Mutating a nanobody against ribosomal protein uS9

The surface this nanobody covered on uS9, a protein of the small ribosomal subunit, was made of helices and neighbouring loops, with charged side chains lying among small hydrophobic ones. All structures and outcomes here were computed from models of the interface, and none was measured. Numbering runs sequentially along each chain and follows no antibody scheme.

The target sequence: MKEVIDTVGRRKTSVARVFMSPGKGKIVVNKLPVEEYFKDEFKRSQALKPLAVAEKQNDFDITINVKGGGLTGQSGAVSLAIARALVEFDESIRAALRPDRLLTRDPRMVERKKYGKKKARKSFQFSKR

The starting nanobody: QVQLVETGGGLVQAGGSLRLSCATSGFTYRYYVEGWYRQAPGKERELVASIFFDGDIKYADSVKGRFTISRDNAKNTISLEMNSLKPDDTAVYYCNIRDILNPGDNNWGQGTQVTVSS

Predicted complex (target, then binder):
């Protein structure tokens, strides 16, 4: 009898699907141990951050399928999917997890870069050099 | 071995302030979360505030605007400045550090009592 929580997280063009069940902290990403898939310790720490926040680092085994984008976007997608799985497991965890607010603290800067090849002072700034 | 030493607890009147400090030593993790937790008699331990290696900070809703967590990386200490204290803040306050990458390293101090009288 297995409880498996199935959630999805998206970041930029990356999509992560998380299957979380009771366990001892084993995490697999695209059929690889998480430390082999996310070899960069910083990106791996960002992906796993919700487990540390929720104090659930040793409580679940997690299987993750992720695709699209680069590893930075994928680590964010994984983080969001895990956070959603934790909230589905225990709604009281939601208060401790605020990945959308933290991750989107500066969406206007990203939006300006995507839209604003001519943001107000871009070519103006270069001419001042 | 990781060591955590809390200081700064005590008795204070409602509306008052206290500053807790936690000195940490003996850990080598680069990707960690440190925090203050509290446990009142008959209640479960709850997060008060946490600070991540990258500077992200989280607060419990009950303390937002009144408490401030900060970290001094040179001294390996974290502090909790507690203002506008209420009797409901009475608890034993614990310092904690966890390794994000290698679960199972979850370390607690002995705790320091904070008592807020009306």
């Amino acid at each position: 009898m297995k409880e498996v929580i199935d959630t999805v997280g998206r970041r930029k063009t990356s999509v992560a699907r998380v299957f979380m069940s009771p366990g001892k902290g084993k995490i697999v990403v695209n059929k690889l141990p998480v430390e082999e898939y996310f070899k960069d310790e910083f990106k791996r720490s960002q992906a796993l951050k919700p487990l540390a926040v929720a104090e659930k680092q040793n409580d679940f085994d997690i299987t993750i399928n992720v695709k699209g984008g680069g590893l930075t976007g994928q680590s964010g997608a994984v983080s969001l999917a895990i956070a959603r799985a934790l909230v589905e497991f225990d709604e009281s965890i939601r208060a401790a997890l605020r990945p959308d607010r933290l991750l989107t603290r500066d969406p206007r800067m990203v939006e300006r870069k995507k839209y604003g090849k001519k943001k107000a002072r871009k070519s103006f700034q270069f001419s001042k050099r | 071995q990781v060591q955590l030493v809390e200081t700064g607890g005590g008795l204070v009147q409602a509306g008052g302030s206290l500053r807790l400090s936690c000195a940490t030593s003996g850990f080598t993790y680069r990707y960690y979360v440190e925090g203050w937790y509290r446990q009142a008699p008959g209640k479960e331990r709850e997060l008060v505030a946490s600070i991540f290696f990258d500077g992200d900070i989280k607060y419990a809703d009950s303390v937002k605007g009144r408490f401030t967590i900060s970290r001094d990386n040179a001294k390996n200490t974290i502090s909790l400045e507690m203002n506008s204290l209420k009797p409901d803040d009475t608890a034993v306050y614990y310092c904690n550090i966890r390794d994000i990458l290698n679960p199972g390293d979850n370390n607690w101090g002995q705790g320091t009592q904070v008592t807020v009288s009306s």

Each round mutated the best design so far, called the template.

The first round paired N102K with G104Q in CDR3, and the nanobody was predicted to grip the target better. The starting design could not be placed reliably on uS9, whereas this one could. Its K102 made no lasting contact and its Q104 only grazed target N58, so the contacts did not explain the gain, and neither mutation could be credited alone. Both went into the template.

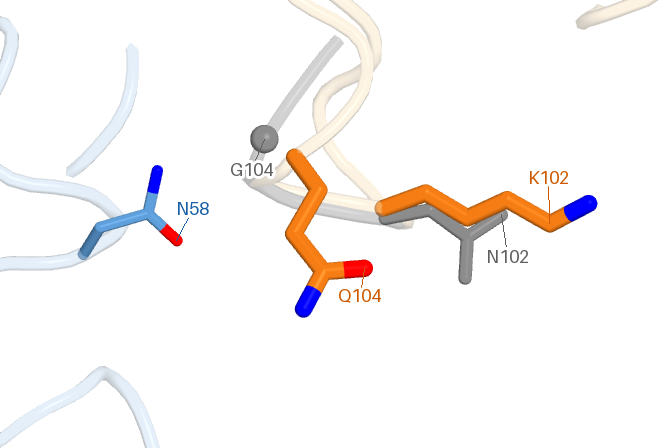
G104Q and N102K with target N58, with old side chains in gray, new ones in orange and target residues in blue. In every panel, a dashed line is a polar contact in that particular model; the text goes by what most predictions agree on, which may be fewer bonds.

D54P, in CDR2, was computed to reduce affinity sharply. The aspartate had formed a salt bridge with target K49, and with proline the complex no longer had a dependable pose. Proline removes the charge and constrains the backbone, and either could have done the damage. D54 stayed.

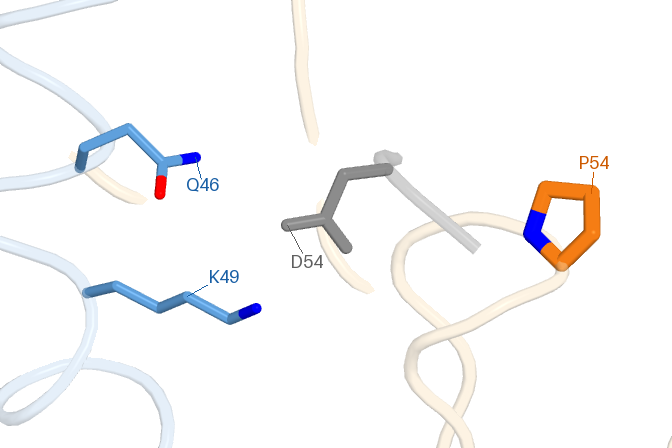
D54P laid onto the earlier pose, with target Q46 and K49.

The predicted affinity conferred by Q104K roughly equalled the template's. Lysine, like glutamine, just brushed target N58, which suggested that little depended on this side chain. The pose shifted and binder D56 gained a salt bridge to target R101, but with no net benefit the template kept Q104.

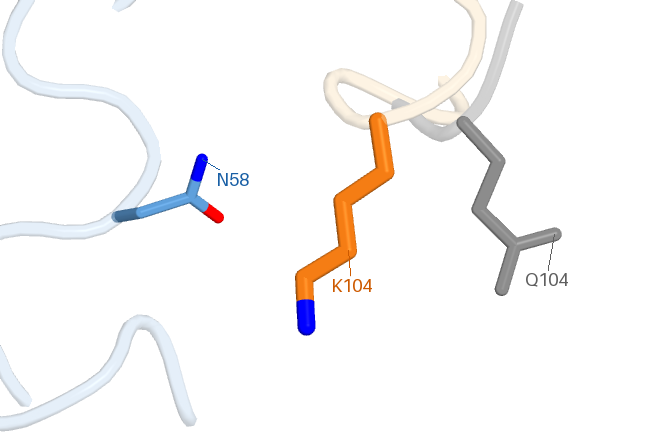
Q104K beside target N58, with the old binder laid onto the new pose.

The binder bearing L101N in CDR3 was expected to stick less well than the template. Leucine had rested against target E41, R44 and S45, and asparagine left the binding mode uncertain. Even charged residues offer carbon stems to pack against, which probably suited leucine better than a polar amide. L101 was retained.

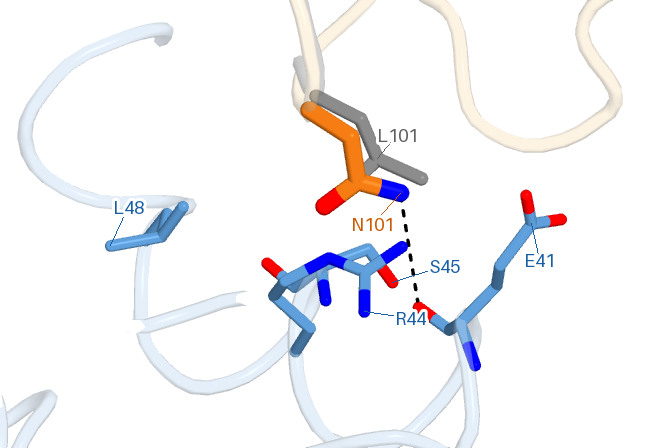
L101N with target E41, R44, S45 and L48.

With R98Y, also in CDR3, the modelled grip was far worse. Arginine had donated a hydrogen bond to the backbone of target A52, while the tyrosine variant found no convincing position and was dropped. A rigid ring presumably could not reach that backbone as the long, flexible arginine did.

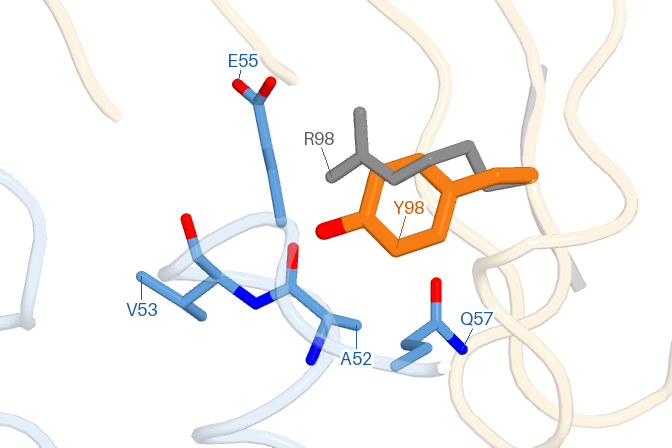
R98Y laid onto the earlier pose, with target A52, V53, E55 and Q57.

The CDR2 mutation F53V came out as strongly affinity-reducing in the prediction. The phenyl ring had lain against target F42 and S45, and without it no reliable complex emerged. Valine is hydrophobic too, but was probably too short to span the gap. The template was unchanged.

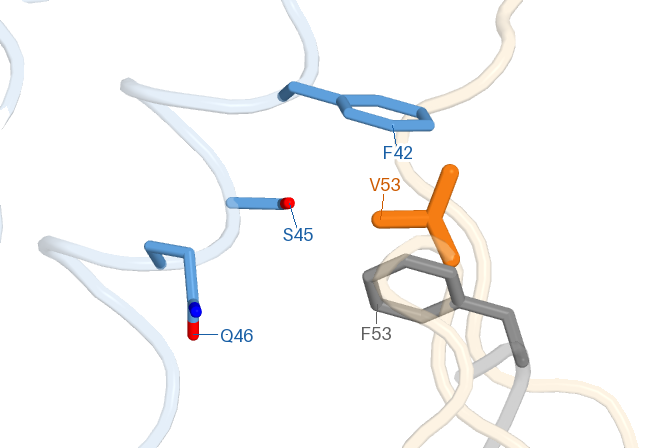
F53V with target F42, S45 and Q46.

The affinity computed for Y31L, in CDR1, trailed the template's by a wide margin. Tyrosine had packed against target E41, F42 and S45, whereas the leucine variant could not be placed with confidence and was set aside. This patch seemed to need a broad, flat ring.

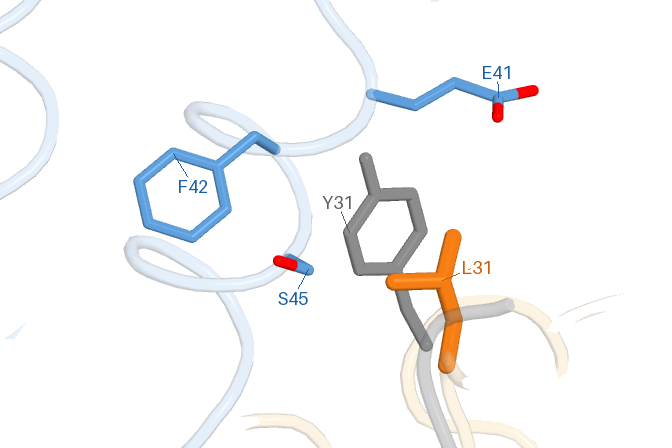
Y31L laid onto the earlier pose, with target E41, F42 and S45.

The binder bearing Y31F was predicted to stick about as well as the template. Phenylalanine kept the packing against target E41, F42 and S45, implying that in this pose the ring mattered and the hydroxyl added little. Tyrosine remained in the template.

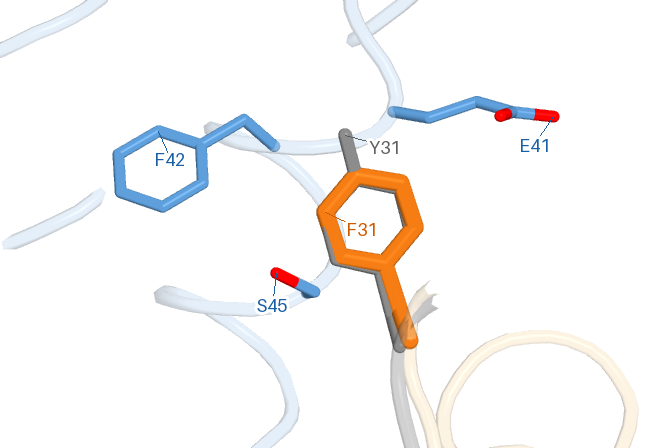
Y31F with target E41, F42 and S45.

With R30V in CDR1, the nanobody was predicted to grip far better. Arginine had only skimmed target E41, while valine packed against target R108. The pose shifted as well: binder Y31 gained a hydrogen bond to target D106, framework L47 settled against target E55, and binder F52 met target A52, although binder D99 lost a backbone hydrogen bond to target Q57. Removing a long, positive side chain near target R108 may have relieved repulsion and let the whole binder seat better. V30 was carried forward.

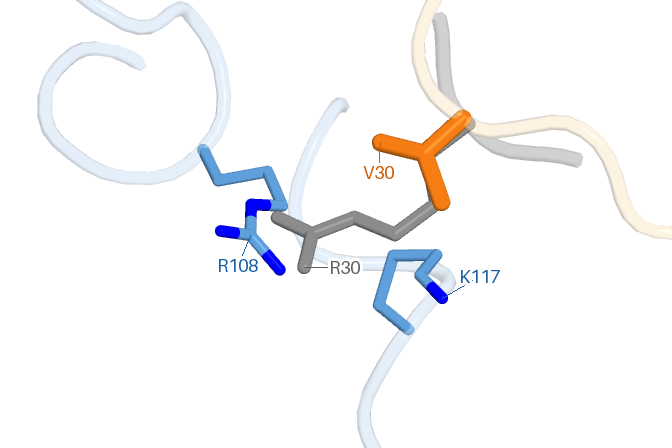
R30V with target R108 and K117, the old binder laid onto the new pose.

On this new template, Y31K was modelled as a large loss of affinity. Tyrosine had by then been hydrogen bonding to target D106 and R108 as well as covering E41, F42 and S45. Lysine gave no trustworthy pose, plausibly because it lacked the ring and brought positive charge near target R108. It was not kept.

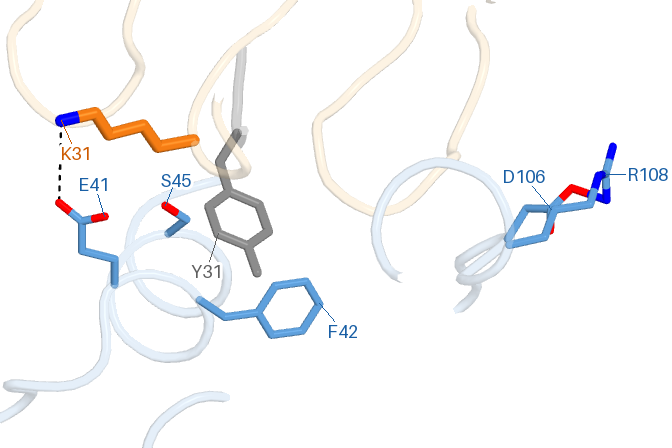
Y31K with target E41, F42, S45, D106 and R108.

The affinity predicted for D56T, in CDR2, fell far below the template's. Aspartate had formed salt bridges with target K49 and R101 and also leaned on the latter, whereas threonine managed only a hydrogen bond to K49. The binder moved, and its V30, Y31 and F53 lost their respective contacts with target R108, D106 and P107. The negative charge thus appeared to anchor the wider pose, and D56 stayed.

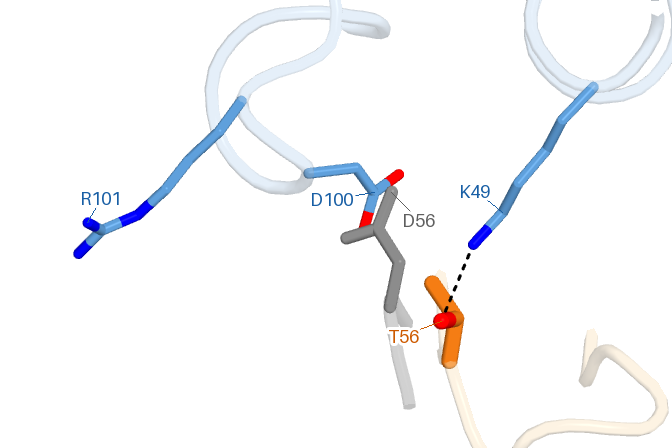
D56T with target K49, D100 and R101.

The binder bearing both K58W in CDR2 and I100N in CDR3 was expected to stick far worse than the template. Lysine had hydrogen bonded to the backbone of target V53, and isoleucine had nestled against target S45 and L48. The double mutant had no well-defined placement and was discarded. A lost hydrogen bond, added bulk or a polar group on a hydrophobic patch might each have been responsible, but the mutations were not tested separately.

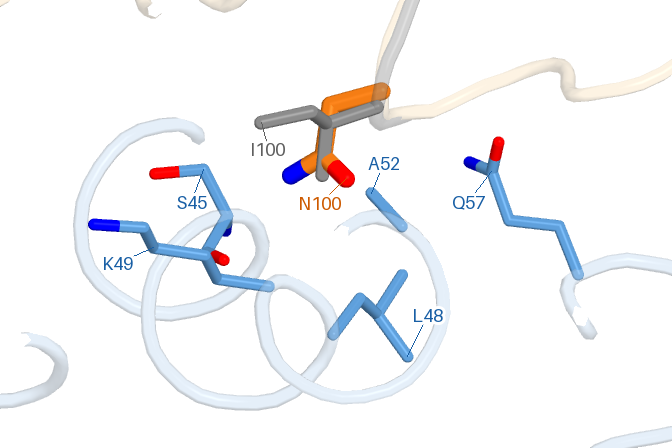
I100N laid onto the earlier pose, with target S45, L48, K49, A52 and Q57.

With F53W, the computed grip improved. Phenylalanine had been touching target F42 and P107, while tryptophan lay across S45, K49 and P107. Binder Y31 also picked up target P107, though binder R98 gave up a hydrogen bond to target Q57. Taken with the valine result, this suggested that the site rewarded a large aromatic surface. W53 joined the template.

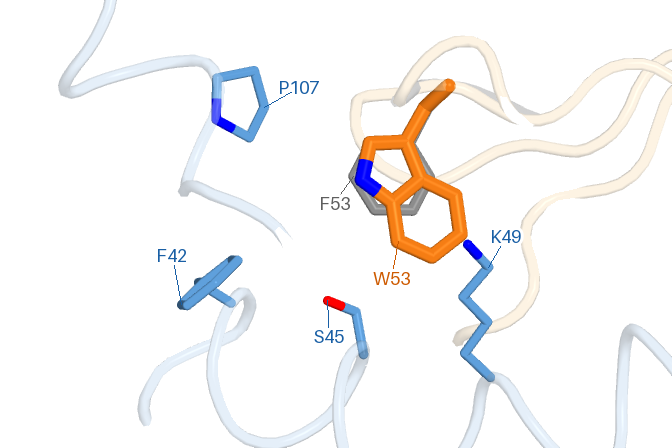
F53W with target F42, S45, K49 and P107.

Y31F combined with the CDR2 mutation F52W was predicted to reduce affinity greatly. Binder Y31 had held its packing and its hydrogen bonds to target D106 and R108, and binder F52 had covered target K49, A52 and V53. The variant lacked a credible pose and was rejected. Tryptophan may have been too bulky here, but it could not take the blame alone, since Y31F had been neutral only before the pose shifted and the tyrosine acquired those bonds.

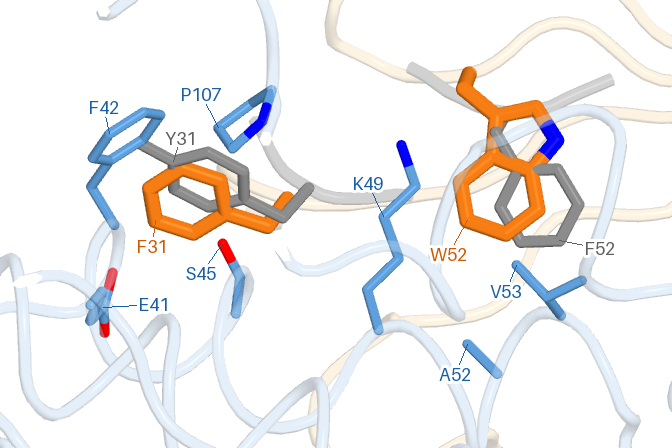
Y31F and F52W with target E41, F42, S45, K49, A52, V53 and P107.

The modelled affinity conferred by Y31E lagged far behind the template's. Tyrosine had packed against target E41, F42, S45 and P107 and bonded to D106 and R108, while glutamate left the complex unresolved. As with leucine and lysine, the missing ring was the likely cause, perhaps aggravated by repulsion from target E41 and D106. Y31 was kept.

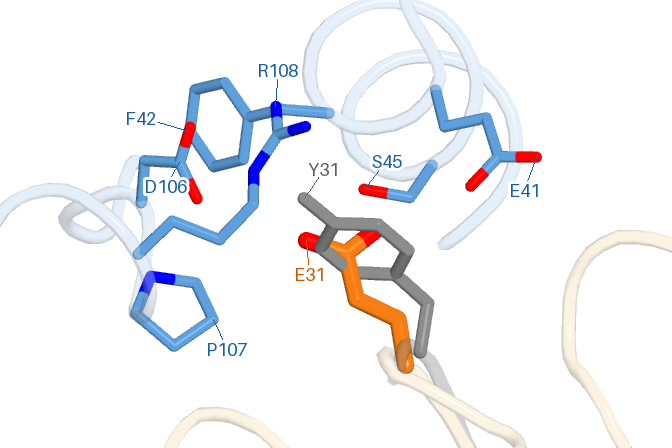
Y31E laid onto the earlier pose, with target E41, F42, S45, D106, P107 and R108.

The best design overall carried R30V, F53W, N102K and G104Q. It had a confidently modelled interface and was predicted to bind far better than the starting nanobody.

Its sequence: QVQLVETGGGLVQAGGSLRLSCATSGFTYVYYVEGWYRQAPGKERELVASIFWDGDIKYADSVKGRFTISRDNAKNTISLEMNSLKPDDTAVYYCNIRDILKPQDNNWGQGTQVTVSS

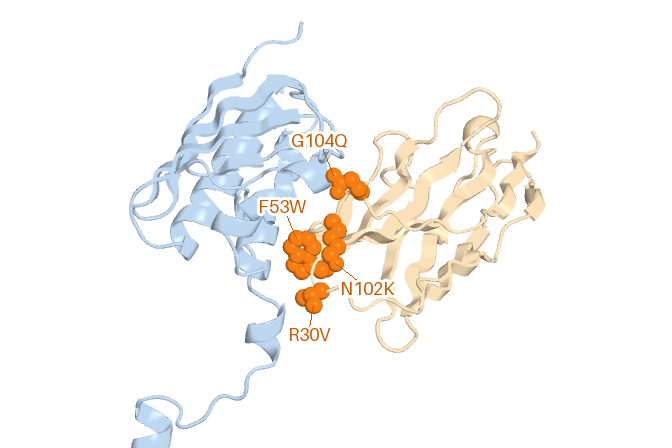
The whole final complex, with the target in pale blue, the binder in pale orange and side chains that differ from the start as orange spheres.

The predictions favored a binder that laid aromatic rings on the helical surface of uS9 and met its basic residues with acids. Binder position 31 needed a ring against target E41, F42 and S45, with tyrosine also reaching D106 and R108. Position 53 did best with tryptophan, next to F52 over target K49, A52 and V53. Aspartates at binder positions 54 and 56 paired with target K49, the latter also with R101, and position 30 preferred a small hydrophobic residue to arginine.

In CDR3, the favored design packed the aliphatic I100 and L101 against the target between E41 and A52. Binder R98 and K58 supplied long hydrogen bond donors to the backbone of target A52 and V53, and framework Y37 and L47 covered target E55, though of these four only R98 was mutated alone. The predictions argued against losing the rings at binder positions 31 and 53, removing either aspartate's charge, making position 101 polar, or trading the reach of R98 for a rigid ring.